Student: Which surface of the target does the binder cover? The target is a DUF4352 domain-containing protein from Streptomyces, possibly just one domain of it, and the binder is a helical minibinder of 94 residues.

Target sequence: MKPPEPAVQTGVTIAATKTAFKPGILHDGGVFTSVQVTVTNNGDEKISINPLYFAITDTDESRHTAKLGEDKSQMDTTDLAPGENITGVITGEGSFTPKYVTYIDGLFGADVRGNVS

Starting binder sequence: SRRFFLREFEDVERLAQRVLRERRLPTRVEFEKLKEEMKKFAKEFLDEEDKNEFDKLLKIAEDLYNKGLPEAKALIHKILKKFLKLLKEIRKQQ

Co-folded model of the target and the binder:
């Protein structure tokens, strides 16, 4: 018999892949690094998705806040019901090698991480 | 057709310029006017891909605005600057 998993830790997962920066219609120069992020809600409650709830940590352990209005495929703002997923791009300013993406739902303060492949 | 663009958007252009010049968040009334007129502009003058991207950005800006997040001002200002640039470009084609 397998031990039960802690229910409080199940739910939200992050998959992340480095992707080419694709300038959107508001982009007006500068250097940016983009990561494609898929958030999956395997929990039993709705969660809130907003590009500002994500940050990228690079291989030098520097944290990059999400920059809005740069990448054409920027993560949307929406609610994500149990069983749903969403894919969008999170972008940081500058040239860096992303290591992982952190999602923080501001209501709970909990961090969920996805390593960048 | 672009035959009405100068008159139709003159008031919203001045509003956008004022918000940027004053370096402030638009009031709720101002934001609704800017949103409505910029959506109309995007429908009239942008191709489908650019229109969809512009509408998505307005949706995100509105969400940030409604939540009182400080990033709303920066995103709204980027949108307004692009809108004014596009209006200027269309004016030059006449």
């Amino acid at each position: 018999m397998k031990p039960p998993e802690p229910a409080v830790q199940t739910g939200v997962t992050i998959a992340a892949t480095k992707t080419a920066f694709k300038p959107g219609i508001l982009h007006d120069g500068g250097v940016f690094t983009s990561v494609q992020v898929t958030v999956t809600n395997n929990g039993d409650e709705k969660i809130s998705i907003n590009p500002l709830y994500f940050a990228i940590t690079d291989t030098d352990e520097s944290r990059h806040t999400a920059k809005l209005g740069e990448d054409k495929s920027q993560m949307d703002t929406t609610d994500l019901a149990p069983g749903e997923n969403i894919t969008g791009v999170i972008t940081g300013e500058g040239s860096f090698t992303p290591k992982y993406v952190t999602y923080i739902d501001g209501l709970f303060g909990a961090d969920v991480r996805g390593n960048v492949s | 057709s672009r035959r009405f663009f100068l008159r139709e958007f003159e008031d919203v252009e001045r509003l956008a310029q004022r918000v940027l010049r004053e370096r402030r968040l638009p009031t709720r009334v101002e934001f609704e006017k800017l949103k409505e007129e910029m959506k109309k502009f995007a429908k009239e003058f942008l191709d489908e891909e650019d229109k969809n991207e512009f509408d998505k950005l307005l949706k995100i800006a509105e969400d940030l605005y409604n939540k009182g997040l400080p990033e709303a001002k920066a995103l709204i200002h980027k949108i307004l600057k692009k809108f004014l640039k596009l209006l200027k470009e269309i004016r030059k084609q006449q």

Tutor: It covers a surface made mostly of loops. One target loop presents Ile25 and Leu26, another runs from Leu68 to Thr77 and includes the charged Glu70, Lys72 and Asp76, and a short helix carries Leu52 and Tyr53. The binder lays its third and fourth helices against them. All the structures here are computed, as is every verdict on whether a mutation helps, harms or leaves binding alone; nothing is measured. Each mutant is made from the incumbent, the best design so far, and compared with it.

Student: What happens with Leu75 to Arg, in the binder's fourth helix?

Tutor: That mutant is predicted to bind far worse. Leu75 rests against the target's Leu68, and arginine still reaches it, but the binder's Asp63 loses its hold on the target's Thr77, and binder Ile79 parts from target Leu26. A charge beside a hydrophobic side chain probably unsettles the surrounding fit.

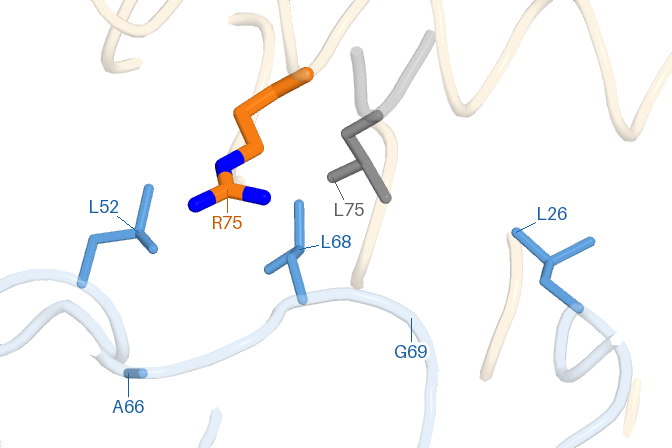
Binder Leu75 to Arg near target Leu26, Leu52 and Leu68, with the old side chain gray, the new one orange and the target's residues blue. Only one of the repeated predictions is pictured each time, with dashes for its possible hydrogen bonds; the discussion ignores those that don't recur across predictions.

Student: And Glu53 to Thr, in the third helix?

Tutor: Predicted affinity is much lower. The binder's Glu53 lies against the target's Gly24, Ile25 and Lys72 and makes a hydrogen bond to the backbone of Ile25. Threonine keeps only the packing on Ile25. It seems too short to span this site and supply the same bond.

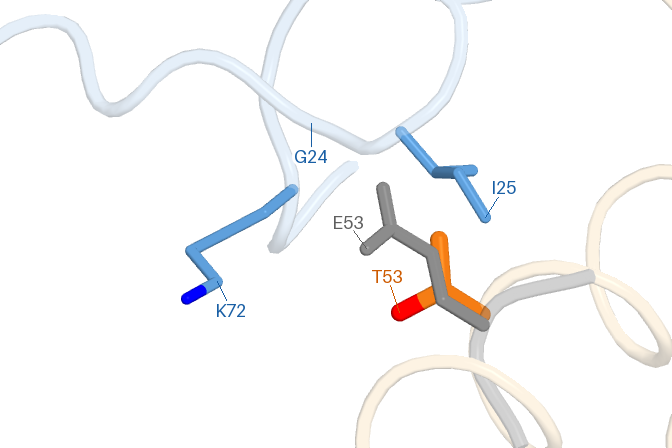
Binder Glu53 to Thr, with target Gly24, Ile25 and Lys72.

Student: How does Lys78 to Val fare, in the fourth helix?

Tutor: It ranks worse. The binder's lysine does two jobs: its carbon chain lies along the target's Leu26 and Gly69, and its charged tip forms a salt bridge with the target's Glu70. Valine retains only the Leu26 contact, so the lost reach and charge are the likely cost.

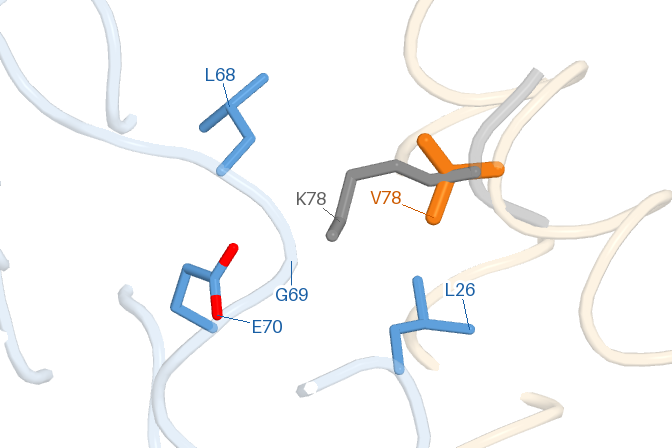
Binder Lys78 to Val, with target Leu26, Leu68, Gly69 and Glu70.

Student: What about Lys85 to His, farther along that helix?

Tutor: The ranking is about the same. Neither side chain makes a lasting contact with the target. A salt bridge appears elsewhere, between binder Lys56 and target Asp76, but brings no evident benefit, and the starting design remains the incumbent.

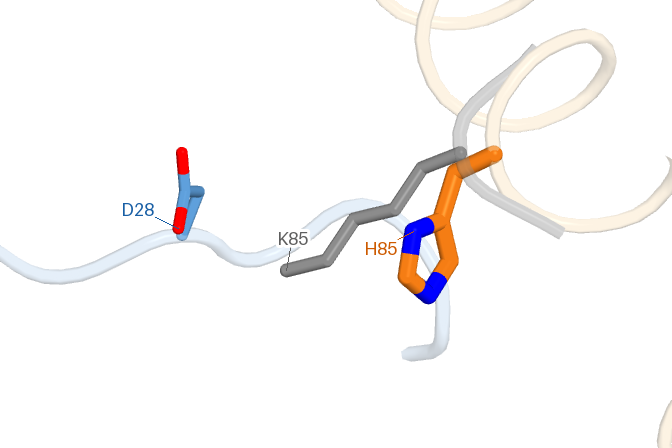
Binder Lys85 to His, with target Asp28.

Student: What does Ile60 to Pro do in the third helix?

Tutor: It ranks far worse. The binder's Ile60 sits against the target's Thr77, whereas proline only grazes Thr77 and Gln74. Binder Lys59 also loses its packing on Thr77, and binder Asp63 its hydrogen bond there. Proline cannot donate the backbone hydrogen bond a helix needs, so it may distort this whole stretch.

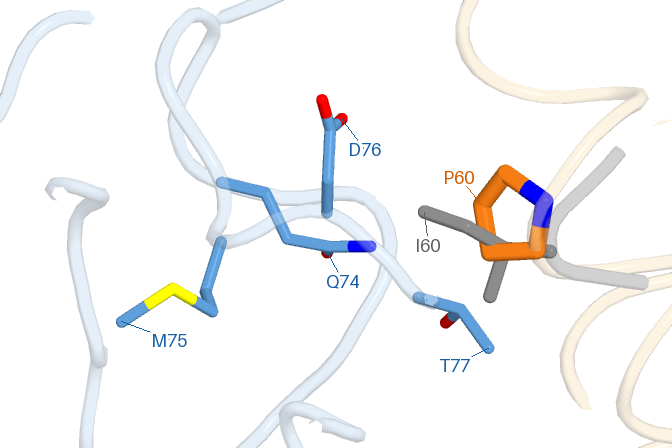
Binder Ile60 to Pro, with target Gln74, Met75, Asp76 and Thr77.

Student: And Leu57 to Phe, a turn earlier?

Tutor: This mutant is predicted to bind better. Leucine contacts the target's Ile25 and Leu26; phenylalanine keeps both and extends to Gly69 and Gln74 on the other target loop. The binder's Lys78 gains a hydrogen bond to the backbone of target Leu26, although binder Lys59 stops packing against target Thr77. The larger ring probably fills spare room between the loops. The Phe57 mutant becomes the incumbent.

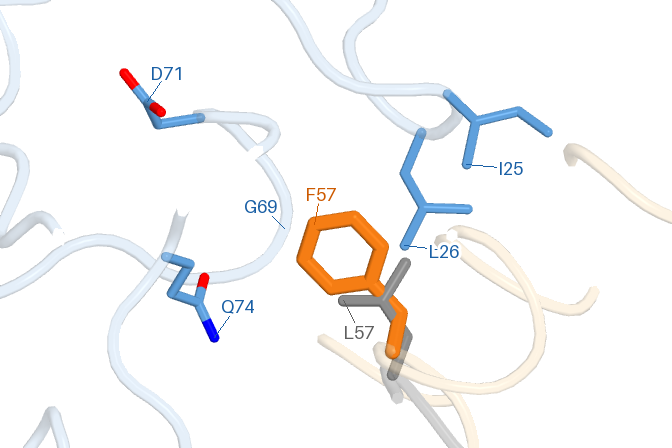
Binder Leu57 to Phe, with target Ile25, Leu26, Gly69, Asp71 and Gln74.

Student: With Phe57 in place, how does Lys78 to Arg compare?

Tutor: Its predicted affinity is lower. Arginine preserves the salt bridge to the target's Glu70, the contact with Gly69 and the bond to the Leu26 backbone, and adds hydrogen bonds to the backbones of Leu68 and Gly69. However, it no longer packs against Leu26. Valine kept that packing without the salt bridge, so the site may want both, as the binder's lysine provides.

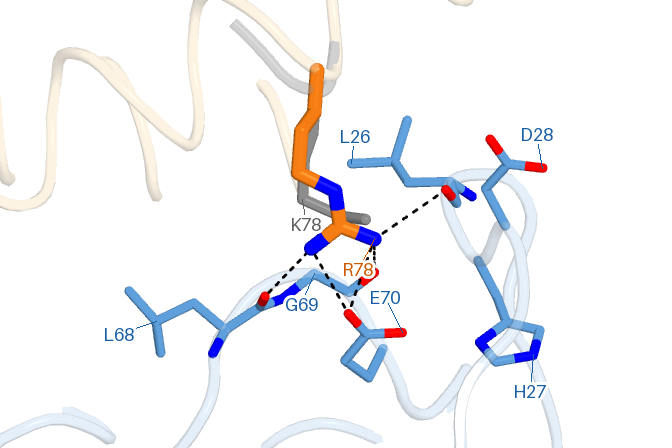
Binder Lys78 to Arg, with target Leu26, Leu68, Gly69 and Glu70.

Student: What comes of Asp63 to Tyr, in the third helix?

Tutor: It ranks worse than the incumbent. The binder's Asp63 both touches the target's Thr77 and hydrogen-bonds to it. Tyrosine still touches but makes no such bond, and binder Lys59 loses its own bond to the Thr77 backbone. A short polar side chain appears to suit this threonine better than a bulky ring.

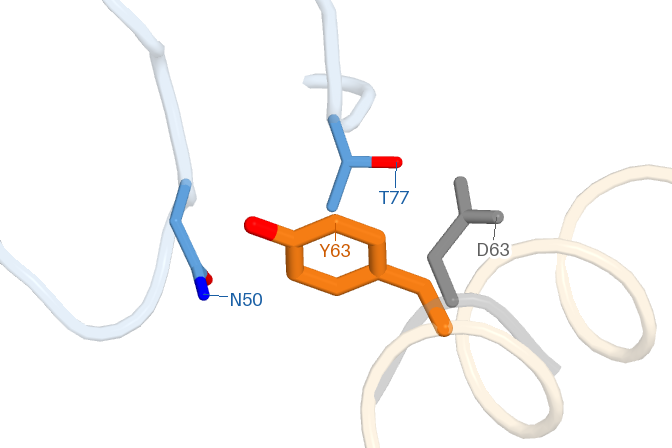
Binder Asp63 to Tyr, with target Asn50 and Thr77.

Student: And Leu69 to Phe, in the loop between the binder's third and fourth helices?

Tutor: Predicted affinity is higher. Leucine only brushes the target's Asn50 and Leu52, while phenylalanine settles against the target's Leu52 and Tyr53. A broad nonpolar ring plausibly covers that patch better. A salt bridge also appears between binder Glu53 and target Lys72. The incumbent now carries both Phe57 and Phe69.

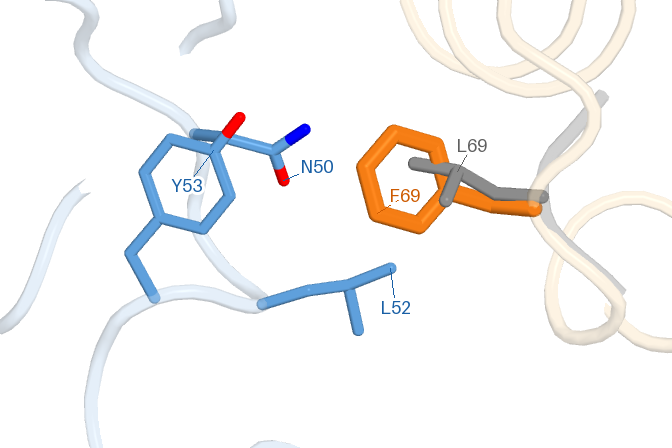
Binder Leu69 to Phe, with target Asn50, Leu52 and Tyr53.

Student: How does the binder take Leu75 to Lys?

Tutor: The mutant ranks far worse. The leucine's contact with target Leu68 disappears, lysine finds no stable partner, and the binder shifts on the target. Binder Phe57 comes away from target Ile25 and Gln74, and the salt bridge from binder Glu53 to target Lys72 breaks. Together with the arginine result, this suggests that the position needs a hydrophobic side chain and tolerates positive charge poorly.

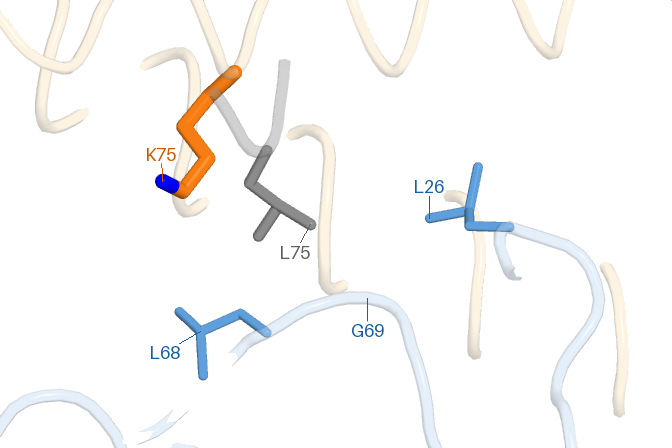
Binder Leu75 to Lys, with target Leu26, Leu68 and Gly69.

Student: What about Phe69 to Arg?

Tutor: It is predicted to bind much worse. Where the ring lay firmly on the target's Leu52 and Tyr53, arginine hardly meets them. Binder Glu53 also loses its salt bridge to target Lys72, and binder Lys59 a hydrogen bond to target Thr77. With leucine also ranking below phenylalanine, the patch seems to reward size and nonpolar surface together.

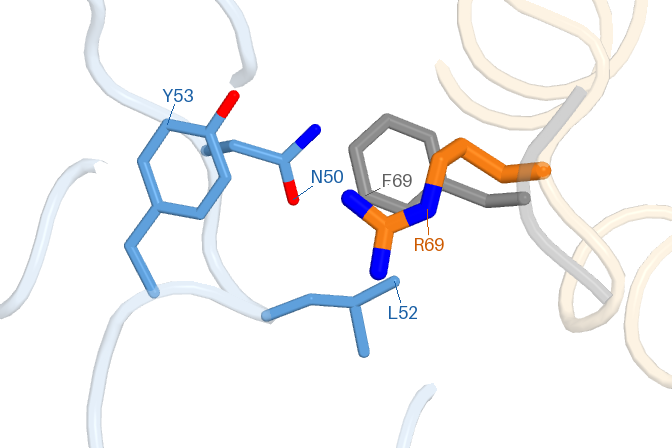
Binder Phe69 to Arg, with target Asn50, Leu52 and Tyr53.

Student: And Lys85 to Ala?

Tutor: Predicted affinity is essentially unchanged. Like lysine and histidine, alanine has no steady partner on the target. The salt bridge between binder Glu53 and target Lys72 disappears here too, which suggests that it contributes little and is not the main reason Phe69 helps. The incumbent keeps Lys85.

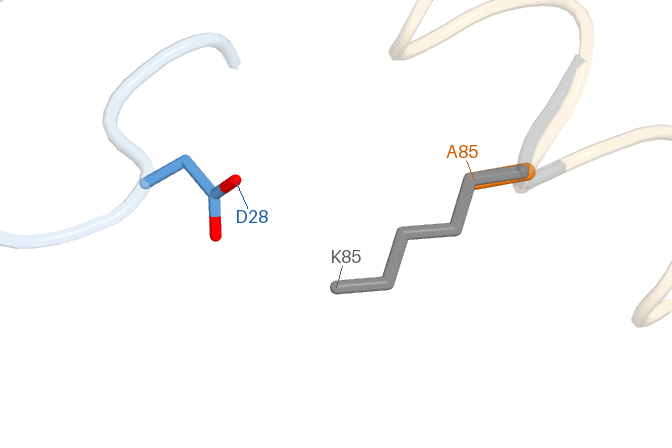
Binder Lys85 to Ala, with target Asp28.

Student: What is the result of Glu49 to Trp, early in the third helix?

Tutor: It ranks about level with the incumbent. The binder's Glu49 forms a salt bridge with the target's Lys72, while tryptophan makes no persistent contact, and the bridge from binder Glu53 goes as well. Pairing with this lysine looks dispensable, perhaps because water competes well for charges at the edge of an interface. The mutation is not carried forward.

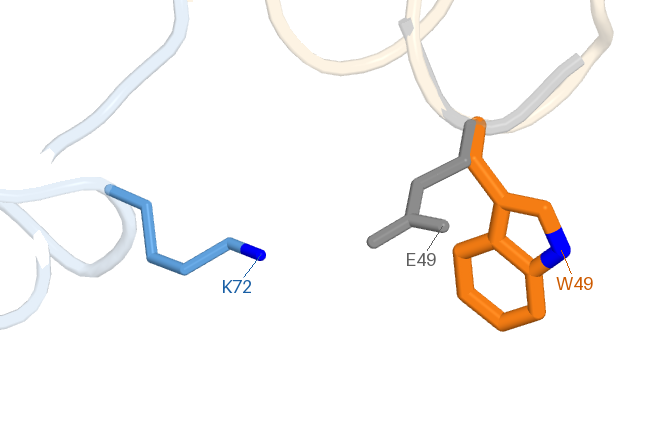
Binder Glu49 to Trp, with target Lys72.

Student: And Phe31 to Leu, in the second helix?

Tutor: There is no real change in rank, so the binder keeps Phe31. Neither residue engages the target. The salt bridge from binder Glu53 to target Lys72 drops out again, even with this distant mutation, another sign that it is marginal.

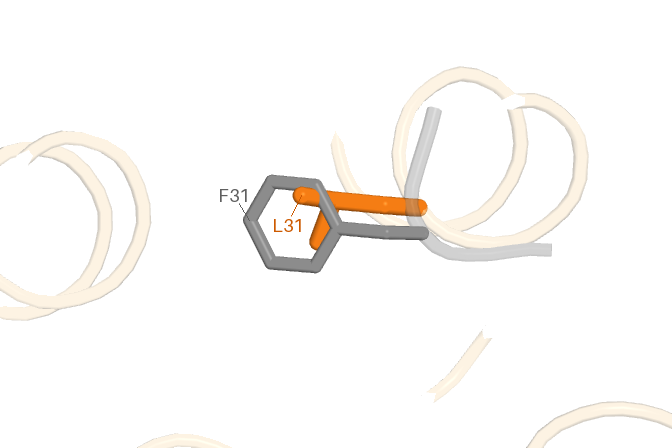
Binder Phe31 to Leu, with no target residue near enough to be drawn.

Student: How does Asp50 to His do, in the third helix?

Tutor: It is predicted to bind about as well. Aspartate and histidine both lean on the target's Ile25, so that contact apparently needs no negative charge. Binder Glu53 stops touching target Gly24 at no obvious cost. The incumbent stays as it is.

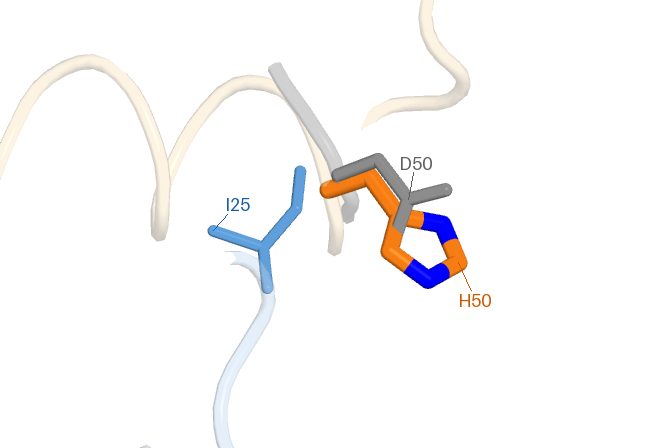
Binder Asp50 to His, with target Ile25.

Student: What about Glu53 to Tyr?

Tutor: Predicted affinity is far lower. The new tyrosine lies only against the target's Lys72, giving up the salt bridge, the packing on Gly24 and Ile25, and the hydrogen bond to the Ile25 backbone. Binder Lys59 also loses a bond to target Thr77. Other mutants shed the salt bridge or the Gly24 contact harmlessly, so the backbone bond, missing with both threonine and tyrosine, is the likeliest key.

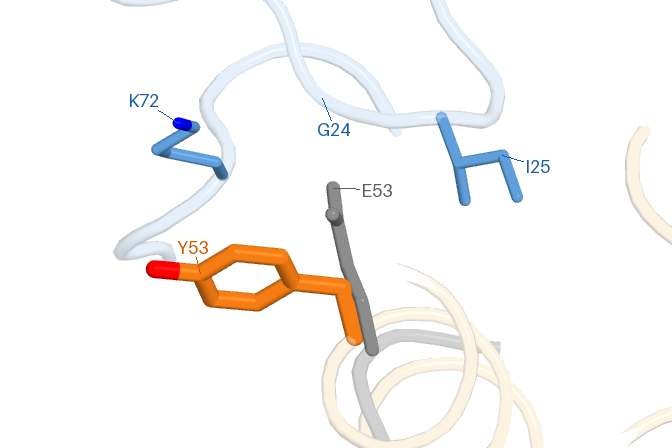
Binder Glu53 to Tyr, with target Gly24, Ile25 and Lys72.

Student: And Lys59 to Arg, also in the third helix?

Tutor: That one ranks worse. In the incumbent, Lys59 hydrogen-bonds to the target's Thr77, including its backbone; arginine instead forms a salt bridge with the target's Asp76. Binder Lys56 and Ile60 gain contact with Asp76, and binder Asp63 bonds to target Asn50, but binder Phe69 leaves target Tyr53. The gains apparently fail to repay what is lost at Thr77 and Tyr53.

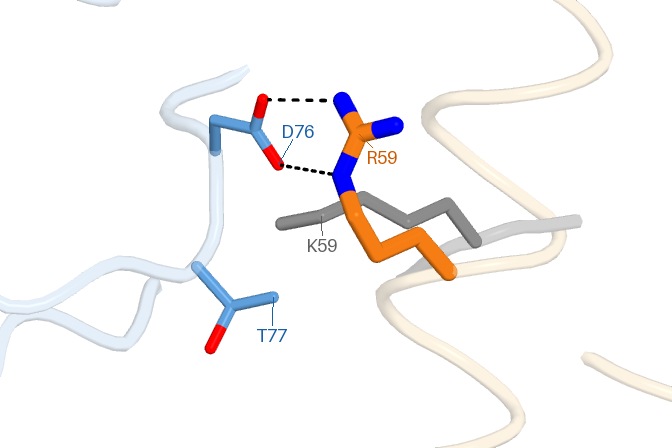
Binder Lys59 to Arg, with target Asp76 and Thr77.

Student: What happens with Glu71 to Gly, in the fourth helix?

Tutor: The mutant is predicted to bind worse. The binder's Glu71 rests on the target's Leu52, which glycine scarcely reaches. Elsewhere, binder Ile60 picks up target Asp76, and binder Glu53 loses its bridge to target Lys72. Removing the side chain probably uncovers part of Leu52, and glycine may also loosen the helix.

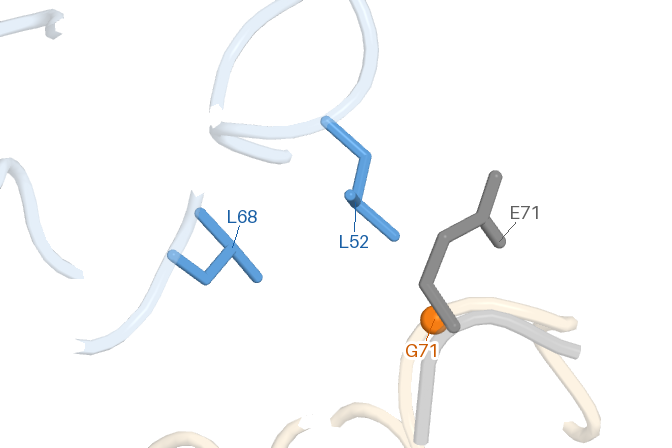
Binder Glu71 to Gly, with target Leu52 and Leu68.

Student: Which design comes out best overall?

Tutor: The one carrying Leu57 to Phe and Leu69 to Phe. It ranks better than the start and its interface is predicted with confidence, though whether it really binds is unknown.

Final binder sequence: SRRFFLREFEDVERLAQRVLRERRLPTRVEFEKLKEEMKKFAKEFLDEEDKNEFDKFLKIAEDLYNKGFPEAKALIHKILKKFLKLLKEIRKQQ

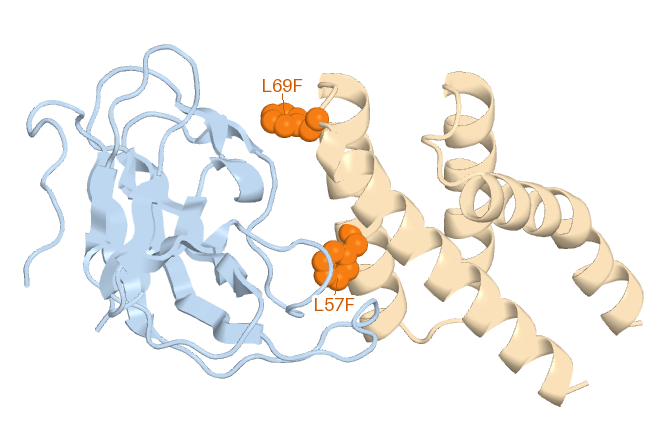
The whole final complex, with the target pale blue, the binder pale orange and the side chains that differ from the start as orange spheres.

Student: So what does this target want from a binder?

Tutor: The predictions favor nonpolar cover for its hydrophobic patches: binder Phe57 between the loops at target Ile25 and Leu26, binder Phe69 on target Leu52 and Tyr53, and binder Leu75 against target Leu68. Binder position 71 does better with a side chain that reaches target Leu52.

They also favor well-placed polar groups: binder Glu53 at the backbone of target Ile25, binder Lys59 and Asp63 at target Thr77, and binder Lys78 lying along target Leu26 to reach Glu70. Binder positions 31, 49, 50 and 85 tolerate the replacements tried, and salt bridges to target Lys72 seem optional.

The predictions argue against positive charge at binder positions 69 and 75, proline at 60, glycine at 71, threonine or tyrosine at 53, tyrosine at 63 and valine at 78. Even arginine for lysine at 59 or 78 ranks worse, so on this surface the fit of a side chain appears to matter as well as its charge.